# Recognition of a ricin B lectin domain by a minibinder

The target is the ricin B lectin domain-containing protein of Laetiporus sulphureus 93-53.

Target sequence: MAIESNTYTIQNAYTHGYITLANANEGTPLTAGSSDSDANAQWKVTVVGNARYKIESIKYSSKFANTGYPGQLQDVVVSKSNVQEFKIVETTTSGQYNIVLTNNDLFWGFDNGEIGTPVTLRQYPTDASNKWIFAKV

Starting binder sequence: SRRRRRRRRRRRINLRILLNLIRLLMRGKYNRSWYKLIANQAAFFGPRGRRRLLRLLRQFFRSRSRRRKRRIARQMYRLASRALRS

Computed backbone of the complex, before any changes:
Amino acid sequence: MAIESNTYTIQNAYTHGYITLANANEGTPLTAGSSDSDANAQWKVTVVGNARYKIESIKYSSKFANTGYPGQLQDVVVSKSNVQEFKIVETTTSGQYNIVLTNNDLFWGFDNGEIGTPVTLRQYPTDASNKWIFAKV
Amino acid sequence: SRRRRRRRRRRRINLRILLNLIRLLMRGKYNRSWYKLIANQAAFFGPRGRRRLLRLLRQFFRSRSRRRKRRIARQMYRLASRALRS
């Protein structure tokens, strides 16, 4: 039910795209990839509090998912050396999770199923494209 | 060389990401924070391409016309597509 600290792939429940990071540059968008076989699709997810997590690239150590605070609708989730905490909360569909900002109700999702589409902040936790499957590596 | 091949692949991937961002600009699916986001992607161009992309990006965000924004975004798309093929 609660996501435990581990290394995961993070796959969109609707589009089936995996969250990837293409390079180590500060501010690089997190984007959709088609394959779970590359370390750029692997994320060290660490519990830092009640339902709060930091999400770190396996391939690019010390690069964390980040939107800044407070975040705005349609912001892109990017990689930064600065840690940002996110909530990961199971939806009414078992095994599917929302990833949401700690300070407002904005949810990670994909706008479409195209490879390379960015992870953006979206409004509705019930939208299937805002739900994620965490699979242990 | 293996190093050169890896660098080319990384550049290609990042230019495809930029193309996706520009398509979303055309569709109005962006906010003001995307200026800096896209400017950061200019690192995958040569100096002339970078200057041209940044000029178009500035013009895009300064424009108040949806039609002009779409035209500028198409120019940005063309620029990135050419870079991908090079």

All structures and binding outcomes described here are computed predictions, and none comes from an experiment.

## The first helix and the loop after it

The variant p.Ile17Asn + p.Arg23His + p.Phe44Ser is predicted to bind far worse than the starting design. Binder Ile17 rests against target Pro29 and Thr31; asparagine hydrogen-bonds to that threonine but leaves the proline. Histidine gives up the salt bridge from binder Arg23 to target Glu114, and serine removes a marginal contact. The three losses cannot be weighed separately here.

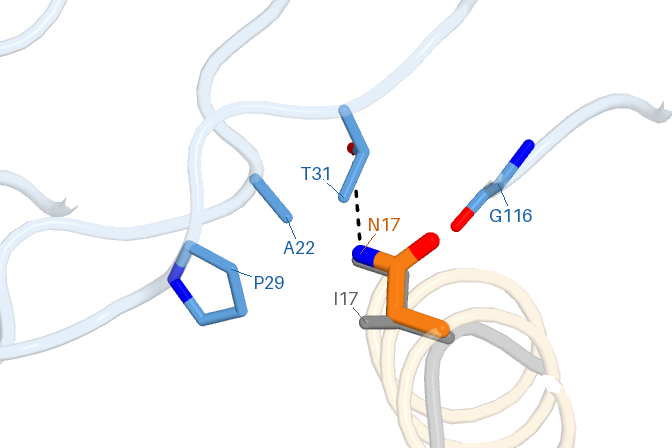
The p.Ile17Asn site beside target Pro29 and Thr31, with the old side chain gray, the new one orange and target residues blue. The close-ups each come from a single predicted structure, whose polar contacts are dashed; the text follows the consensus of the predictions, so the two can differ.

With p.Ile17Val alone, predicted affinity is lower. Valine still reaches target Pro29 and Thr31, but it is one carbon smaller and probably fills the space over them less completely.

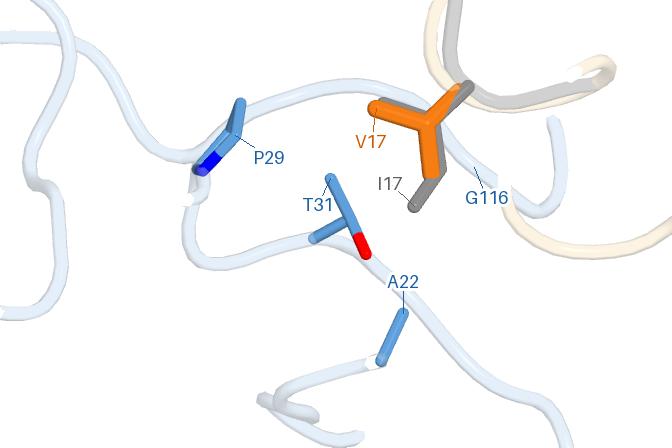
The mutation p.Ile17Val among target Ala22, Pro29, Thr31 and Gly116.

Predicted affinity decreases sharply with p.Leu21Phe + p.Arg23Val + p.Leu24Arg. Both binder leucines originally lie against target Pro118. Their replacements keep that contact, while phenylalanine adds target Pro29 and arginine pairs with target Asp111. However, valine loses the salt bridge to target Glu114, and binder Asn20 loses its hydrogen bond to the backbone of target Ile115. The bulkier side chains may shift the helix.

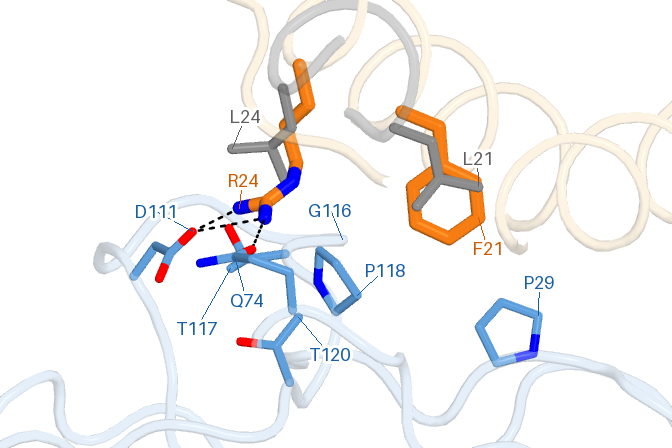
The mutations p.Leu24Arg and p.Leu21Phe near target Pro29, Asp111 and Pro118.

The combination p.Lys29Ser + p.Asn31Lys + p.Ser33Arg is a far poorer predicted binder. Binder positions 31 and 33 exchange hydrogen bonds to target Asp75 for salt bridges, but the backbone at 29 loses its bond to target Gln74. Binder Trp34 also releases target Gln74 and Val76, and binder Leu24 leaves target Pro118. The new charge pairs apparently cannot repay this disruption.

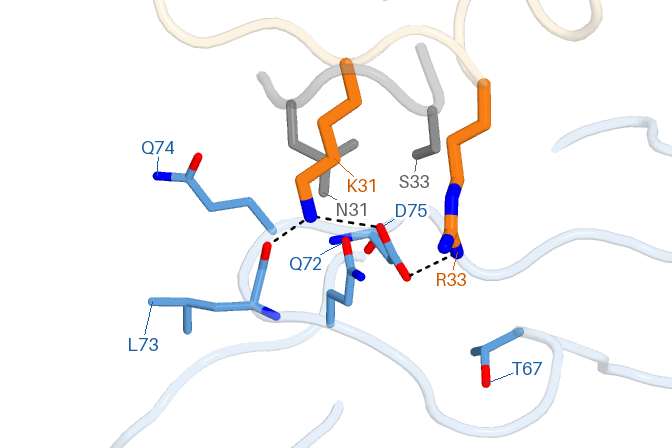
The mutations p.Asn31Lys and p.Ser33Arg beside target Leu73, Gln74 and Asp75.

The single mutation p.Asn20Asp is predicted to impair binding severely. Binder Asn20 hydrogen-bonds to the backbone of target Ile115 and lies along Gly116 and Thr117, whereas the variant cannot be placed reliably. Aspartate has a similar shape but lacks the amide donor, and its negative charge is plausibly unwelcome near target Glu114.

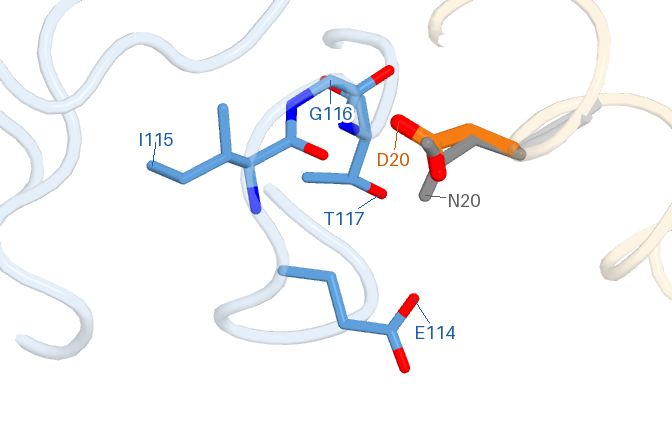
The p.Asn20Asp variant laid onto the earlier design's pose, with target Glu114 through Thr117.

## The second helix and its neighbours

For p.Gln41Gly, predicted affinity is lower than for the starting design, still the best design so far. Binder Gln41 only grazes target Pro29, so little contact disappears, and binder Lys29 even gains a salt bridge to target Asp111. Glycine's tendency to destabilize helices may explain the cost.

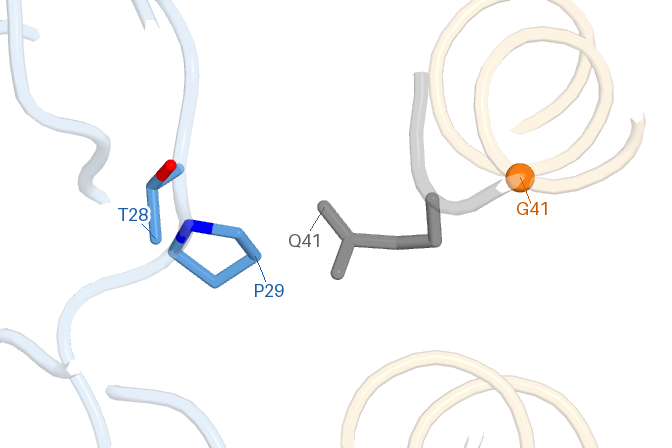
The mutation p.Gln41Gly opposite target Thr28 and Pro29.

The variant p.Leu21Thr + p.Tyr30His + p.Leu37Ala is predicted to bind much worse. Binder positions 21 and 24 both lose their hold on target Pro118, and binder Ser33 loses its hydrogen bond to target Asp75. Alanine still meets target Pro29 and Val76, with less surface than leucine. Thinner hydrophobic packing probably outweighs the new backbone bond from binder His30 to target Gln74.

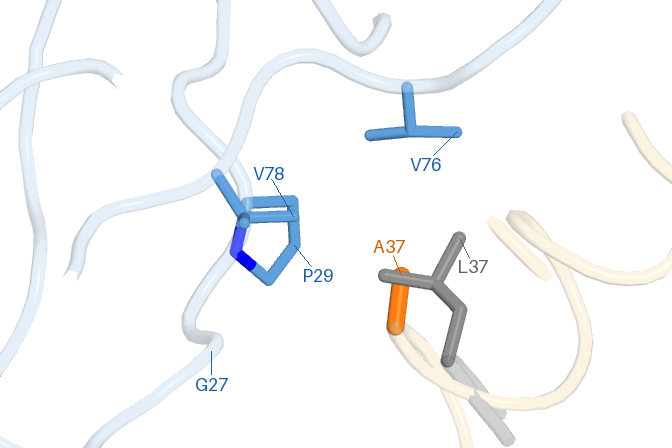
The mutation p.Leu37Ala facing target Pro29, Val76 and Val78.

Predicted affinity is essentially unchanged by p.Leu24Tyr + p.Lys29Leu + p.Phe44Tyr, which is not carried forward. Binder Tyr24 retains target Pro118 and hydrogen-bonds to Asp111, while binder Tyr44 bonds to target Asn23 and Asn25. Leucine preserves the backbone bond to target Gln74. Exposed hydrogen bonds often merely replace bonds to water, which may be why these add nothing.

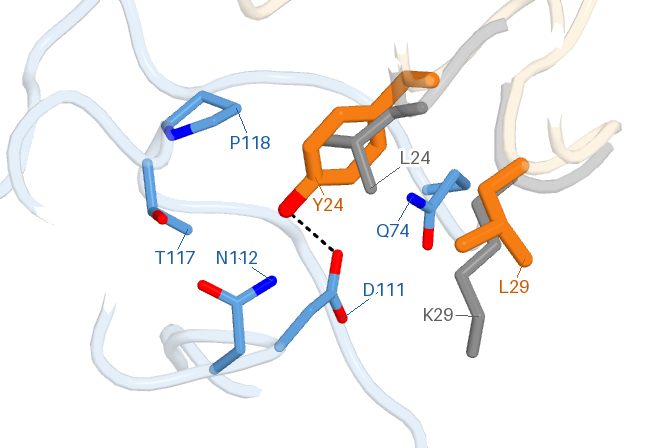
The mutations p.Leu24Tyr and p.Lys29Leu near target Gln74, Asp111 and Pro118.

With p.Gln41Leu, the design is a poorer predicted binder. Leucine loses glutamine's faint contact with target Pro29. Since leucine suits helices, flexibility cannot explain both this result and the glycine one. Glutamine may contribute something that the contacts do not reveal.

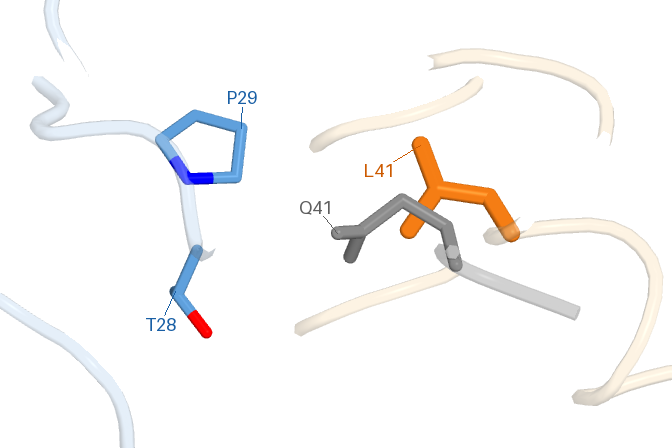
The mutation p.Gln41Leu beside target Thr28 and Pro29.

The variant p.Phe44Leu is predicted to bind about equally well and is not retained. The binder's ring only skims target Asn23 and Asn25, and leucine makes no lasting contact, so aromaticity appears dispensable here.

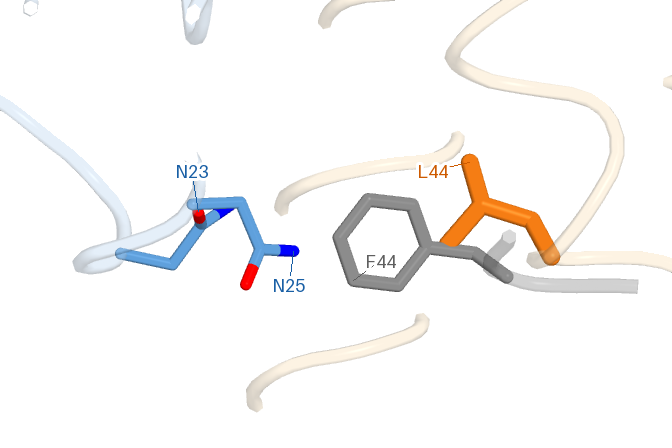
The mutation p.Phe44Leu near target Asn23 and Asn25.

## Contacts around target Pro29 and Asp75

Predicted affinity is far lower with p.Ile17Ala. Isoleucine covers target Pro29 and Thr31, but with alanine no dependable binding arrangement emerges. The decline from isoleucine through valine to alanine suggests that this position anchors the first helix through nonpolar bulk.

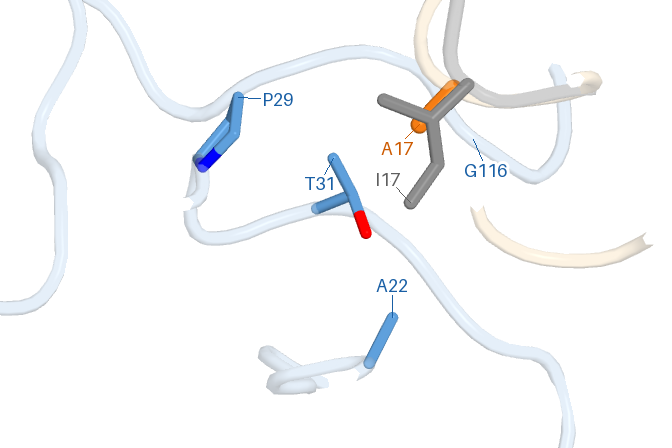
The mutation p.Ile17Ala with target Ala22, Pro29, Thr31 and Gly116.

On its own, p.Ser33Arg is predicted to improve binding, and it becomes the best design so far. Serine offers a hydrogen bond to target Asp75. Arginine forms a salt bridge there, lies against target Gln72 and bonds to the backbone of Pro70, although binder Leu37 slips off target Pro29. A long, positive side chain seems to suit this loop's carboxylate and backbone oxygens. The earlier setback involving this mutation therefore points to its companions, or to the combination.

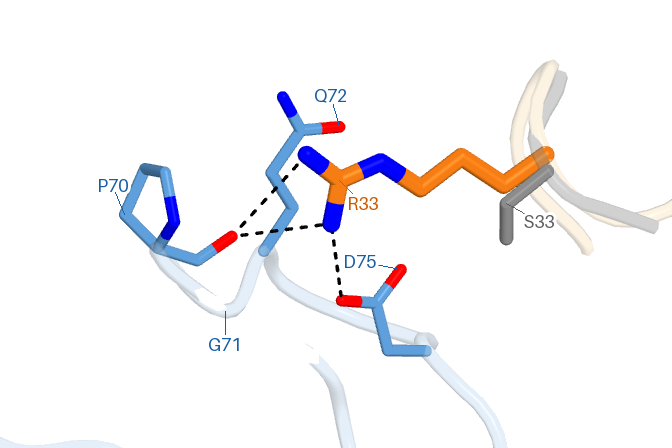
The mutation p.Ser33Arg beside target Pro70, Gly71, Gln72 and Asp75.

Adding p.Leu21Val + p.Arg23His + p.Gln41Met leaves predicted affinity about the same, and the set is not kept. Contacts with target Pro118 and Pro29 fade and the salt bridge to Glu114 disappears, while binder Leu24 gains contact with target Asp111. The contacts do not fully explain this tolerance, but binder Arg23 appears replaceable in this setting.

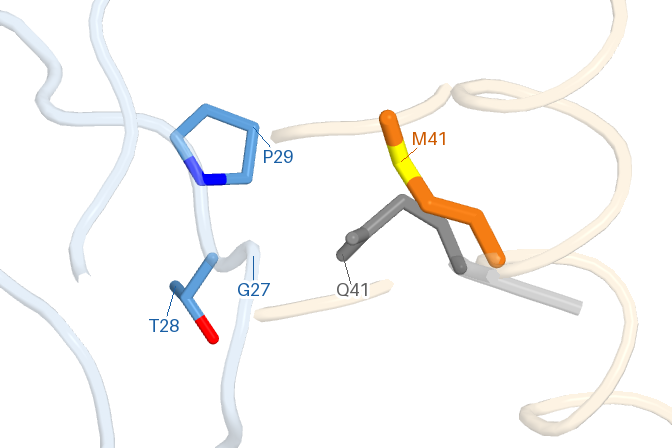
The mutation p.Gln41Met near target Gly27, Thr28 and Pro29.

With p.Asn20Ala + p.Asn31Thr + p.Leu37Ile, predicted affinity increases, and all three join binder Arg33 in the best design so far. Alanine surrenders the bond to target Ile115 but sits against Gly116, suggesting that aspartate's earlier problem is charge more than a missing bond. Threonine loses the bond to the backbone of target Leu73, keeps one to Asp75 and nestles against Gln74 and Asp75.

Isoleucine spans target Pro29, Val76 and Val78, where leucine holds only Val76. Elsewhere, binder Arg33 trades contact with target Gln72 for a bond to the backbone of Thr67, binder Lys29 pairs with target Asp111, and binder Ile17 leaves target Pro29. Broader hydrophobic coverage plausibly helps, but no single mutation can take the credit.

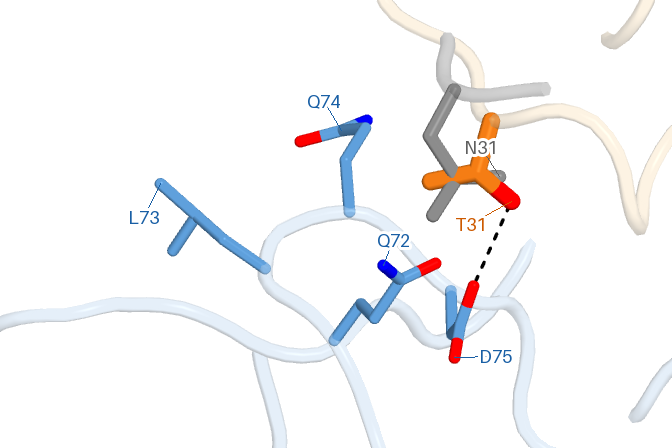
The mutation p.Asn31Thr against target Gln72 through Asp75.

## The rim and the acidic patches

The mutation p.Lys29Arg has little effect on predicted affinity and is not adopted. Arginine stays against target Gln74 but lacks lysine's salt bridge to Asp111, suggesting that this pairing contributes little.

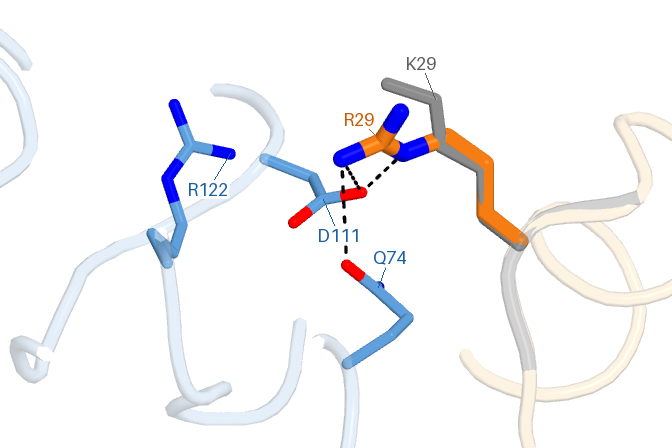
The mutation p.Lys29Arg among target Gln74, Asp111 and Arg122.

Predicted affinity decreases with p.Phe44Lys. Like phenylalanine, lysine only brushes target Asn23 and Asn25. Farther away, binder Arg33 loses its bond to target Thr67 and binder Lys29 its salt bridge, while binder Arg27 pairs with target Glu114. These mixed shifts give no clear cause, though leucine's tolerance here hints that the charge is unfavorable.

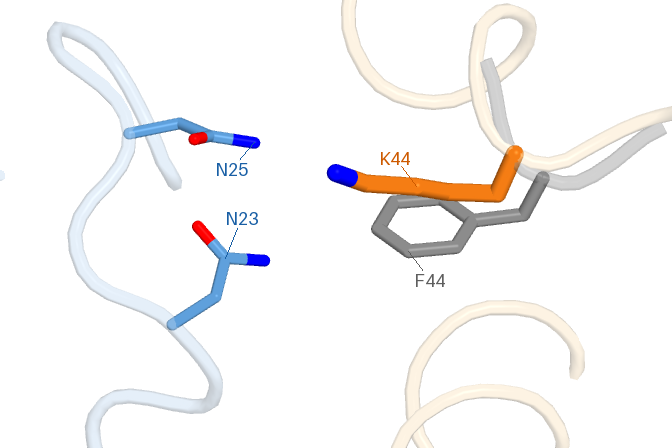
The mutation p.Phe44Lys beside target Asn23 and Asn25.

The variant p.Gly46Arg is a comparable predicted binder and is not kept. Neither residue engages the target from this binder loop. The salt bridge between binder Lys29 and target Asp111 again disappears without evident cost.

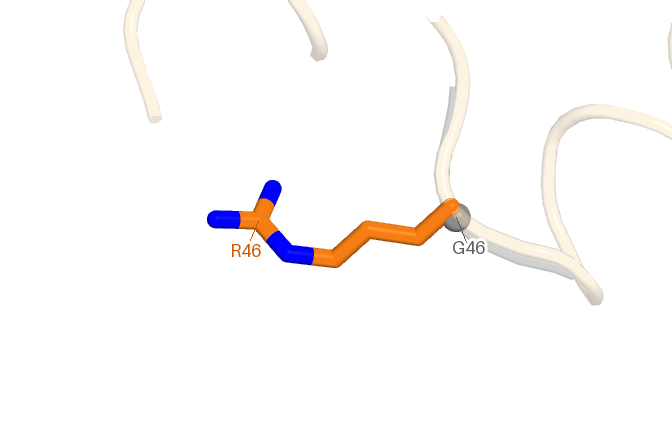
The mutation p.Gly46Arg, with no target residue close enough to draw.

For p.Arg4Ala + p.Arg16Leu + p.Gly46Arg, predicted affinity holds roughly steady, and the best design so far stands. None of these binder positions makes a persistent target contact before or after, which fits the indifference to their charge.

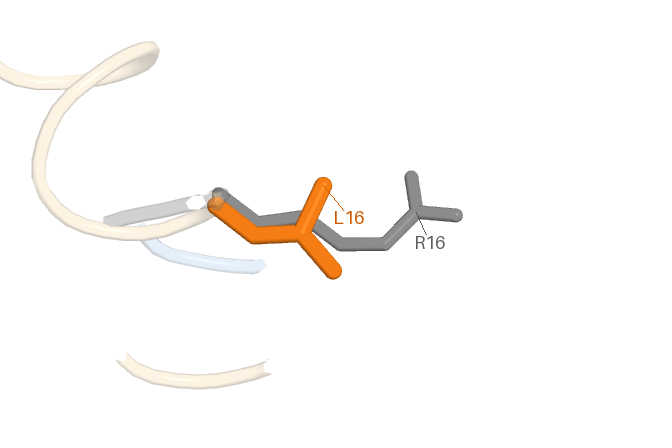
The mutation p.Arg16Leu, with no target residue within drawing range.

The combination p.Leu21Ile + p.Leu24Glu + p.Arg33Met is predicted to impair binding greatly. Isoleucine keeps target Pro118 and adds Pro29. Glutamate hydrogen-bonds to target Asn112, but replaces leucine's packing with a negative charge close to target Asp111 and Glu114. Methionine touches target Asp75, Val76 and Val78 while forfeiting arginine's salt bridge and backbone bonds. Both repulsion and lost polar contacts are likely contributors.

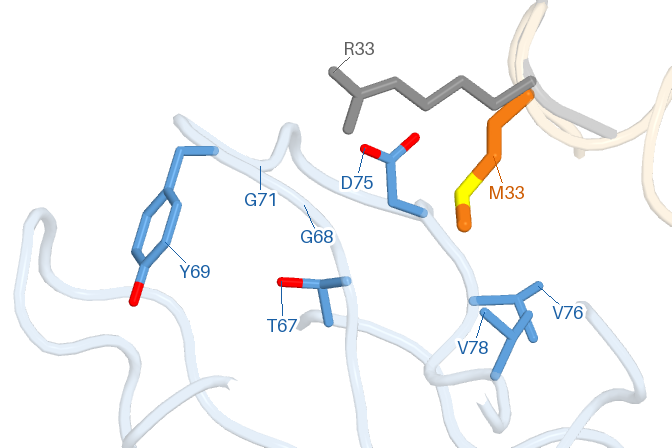
The mutation p.Arg33Met near target Thr67, Asp75, Val76 and Val78.

## The interface as a whole

The best design overall carries p.Asn20Ala + p.Asn31Thr + p.Ser33Arg + p.Leu37Ile. It is predicted to bind better than the starting design, with a confidently modelled interface.

Final binder sequence: SRRRRRRRRRRRINLRILLALIRLLMRGKYTRRWYKIIANQAAFFGPRGRRRLLRLLRQFFRSRSRRRKRRIARQMYRLASRALRS

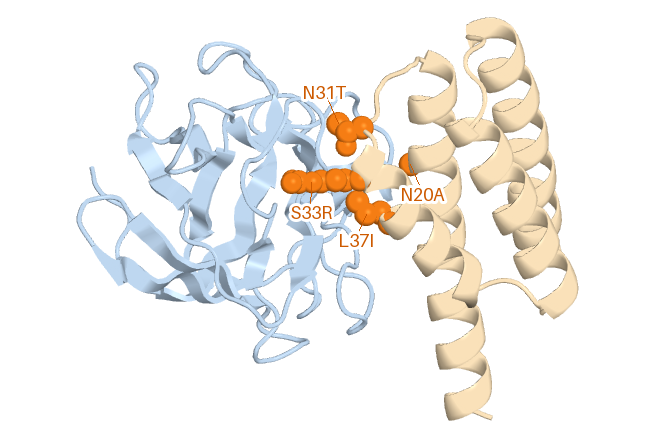
The final complex, with the target pale blue, the binder pale orange and side chains that differ from the start as orange spheres.

On the binder's first helix, the predictions favor isoleucine at 17 against target Thr31, a small neutral residue at 20 against target Gly116, and hydrophobic side chains at 21 and 24 over target Pro118. Binder Asn14 hydrogen-bonds to target Asn23, though its importance is untested.

In the binder's loop and second helix, they favor arginine at 33, the only gain isolated by a single mutation, to engage target Asp75 and the nearby backbone. Threonine at 31 and isoleucine at 37 are favored as part of a set with alanine at 20, the threonine bonding to target Asp75 and the isoleucine covering target Pro29, Val76 and Val78. Binder Trp34, never mutated, holds target Gln74 and Val76.

The predictions argue against shrinking binder position 17, placing an acid at 20 or probably 24, and using glycine or leucine at 41 or lysine at 44. Extra hydrogen bonds at the rim and charge changes away from the interface bring no evident predicted benefit. Overall, they favor close nonpolar packing over the target's prolines and valines, joined to a well-placed positive charge at its Asp75 loop.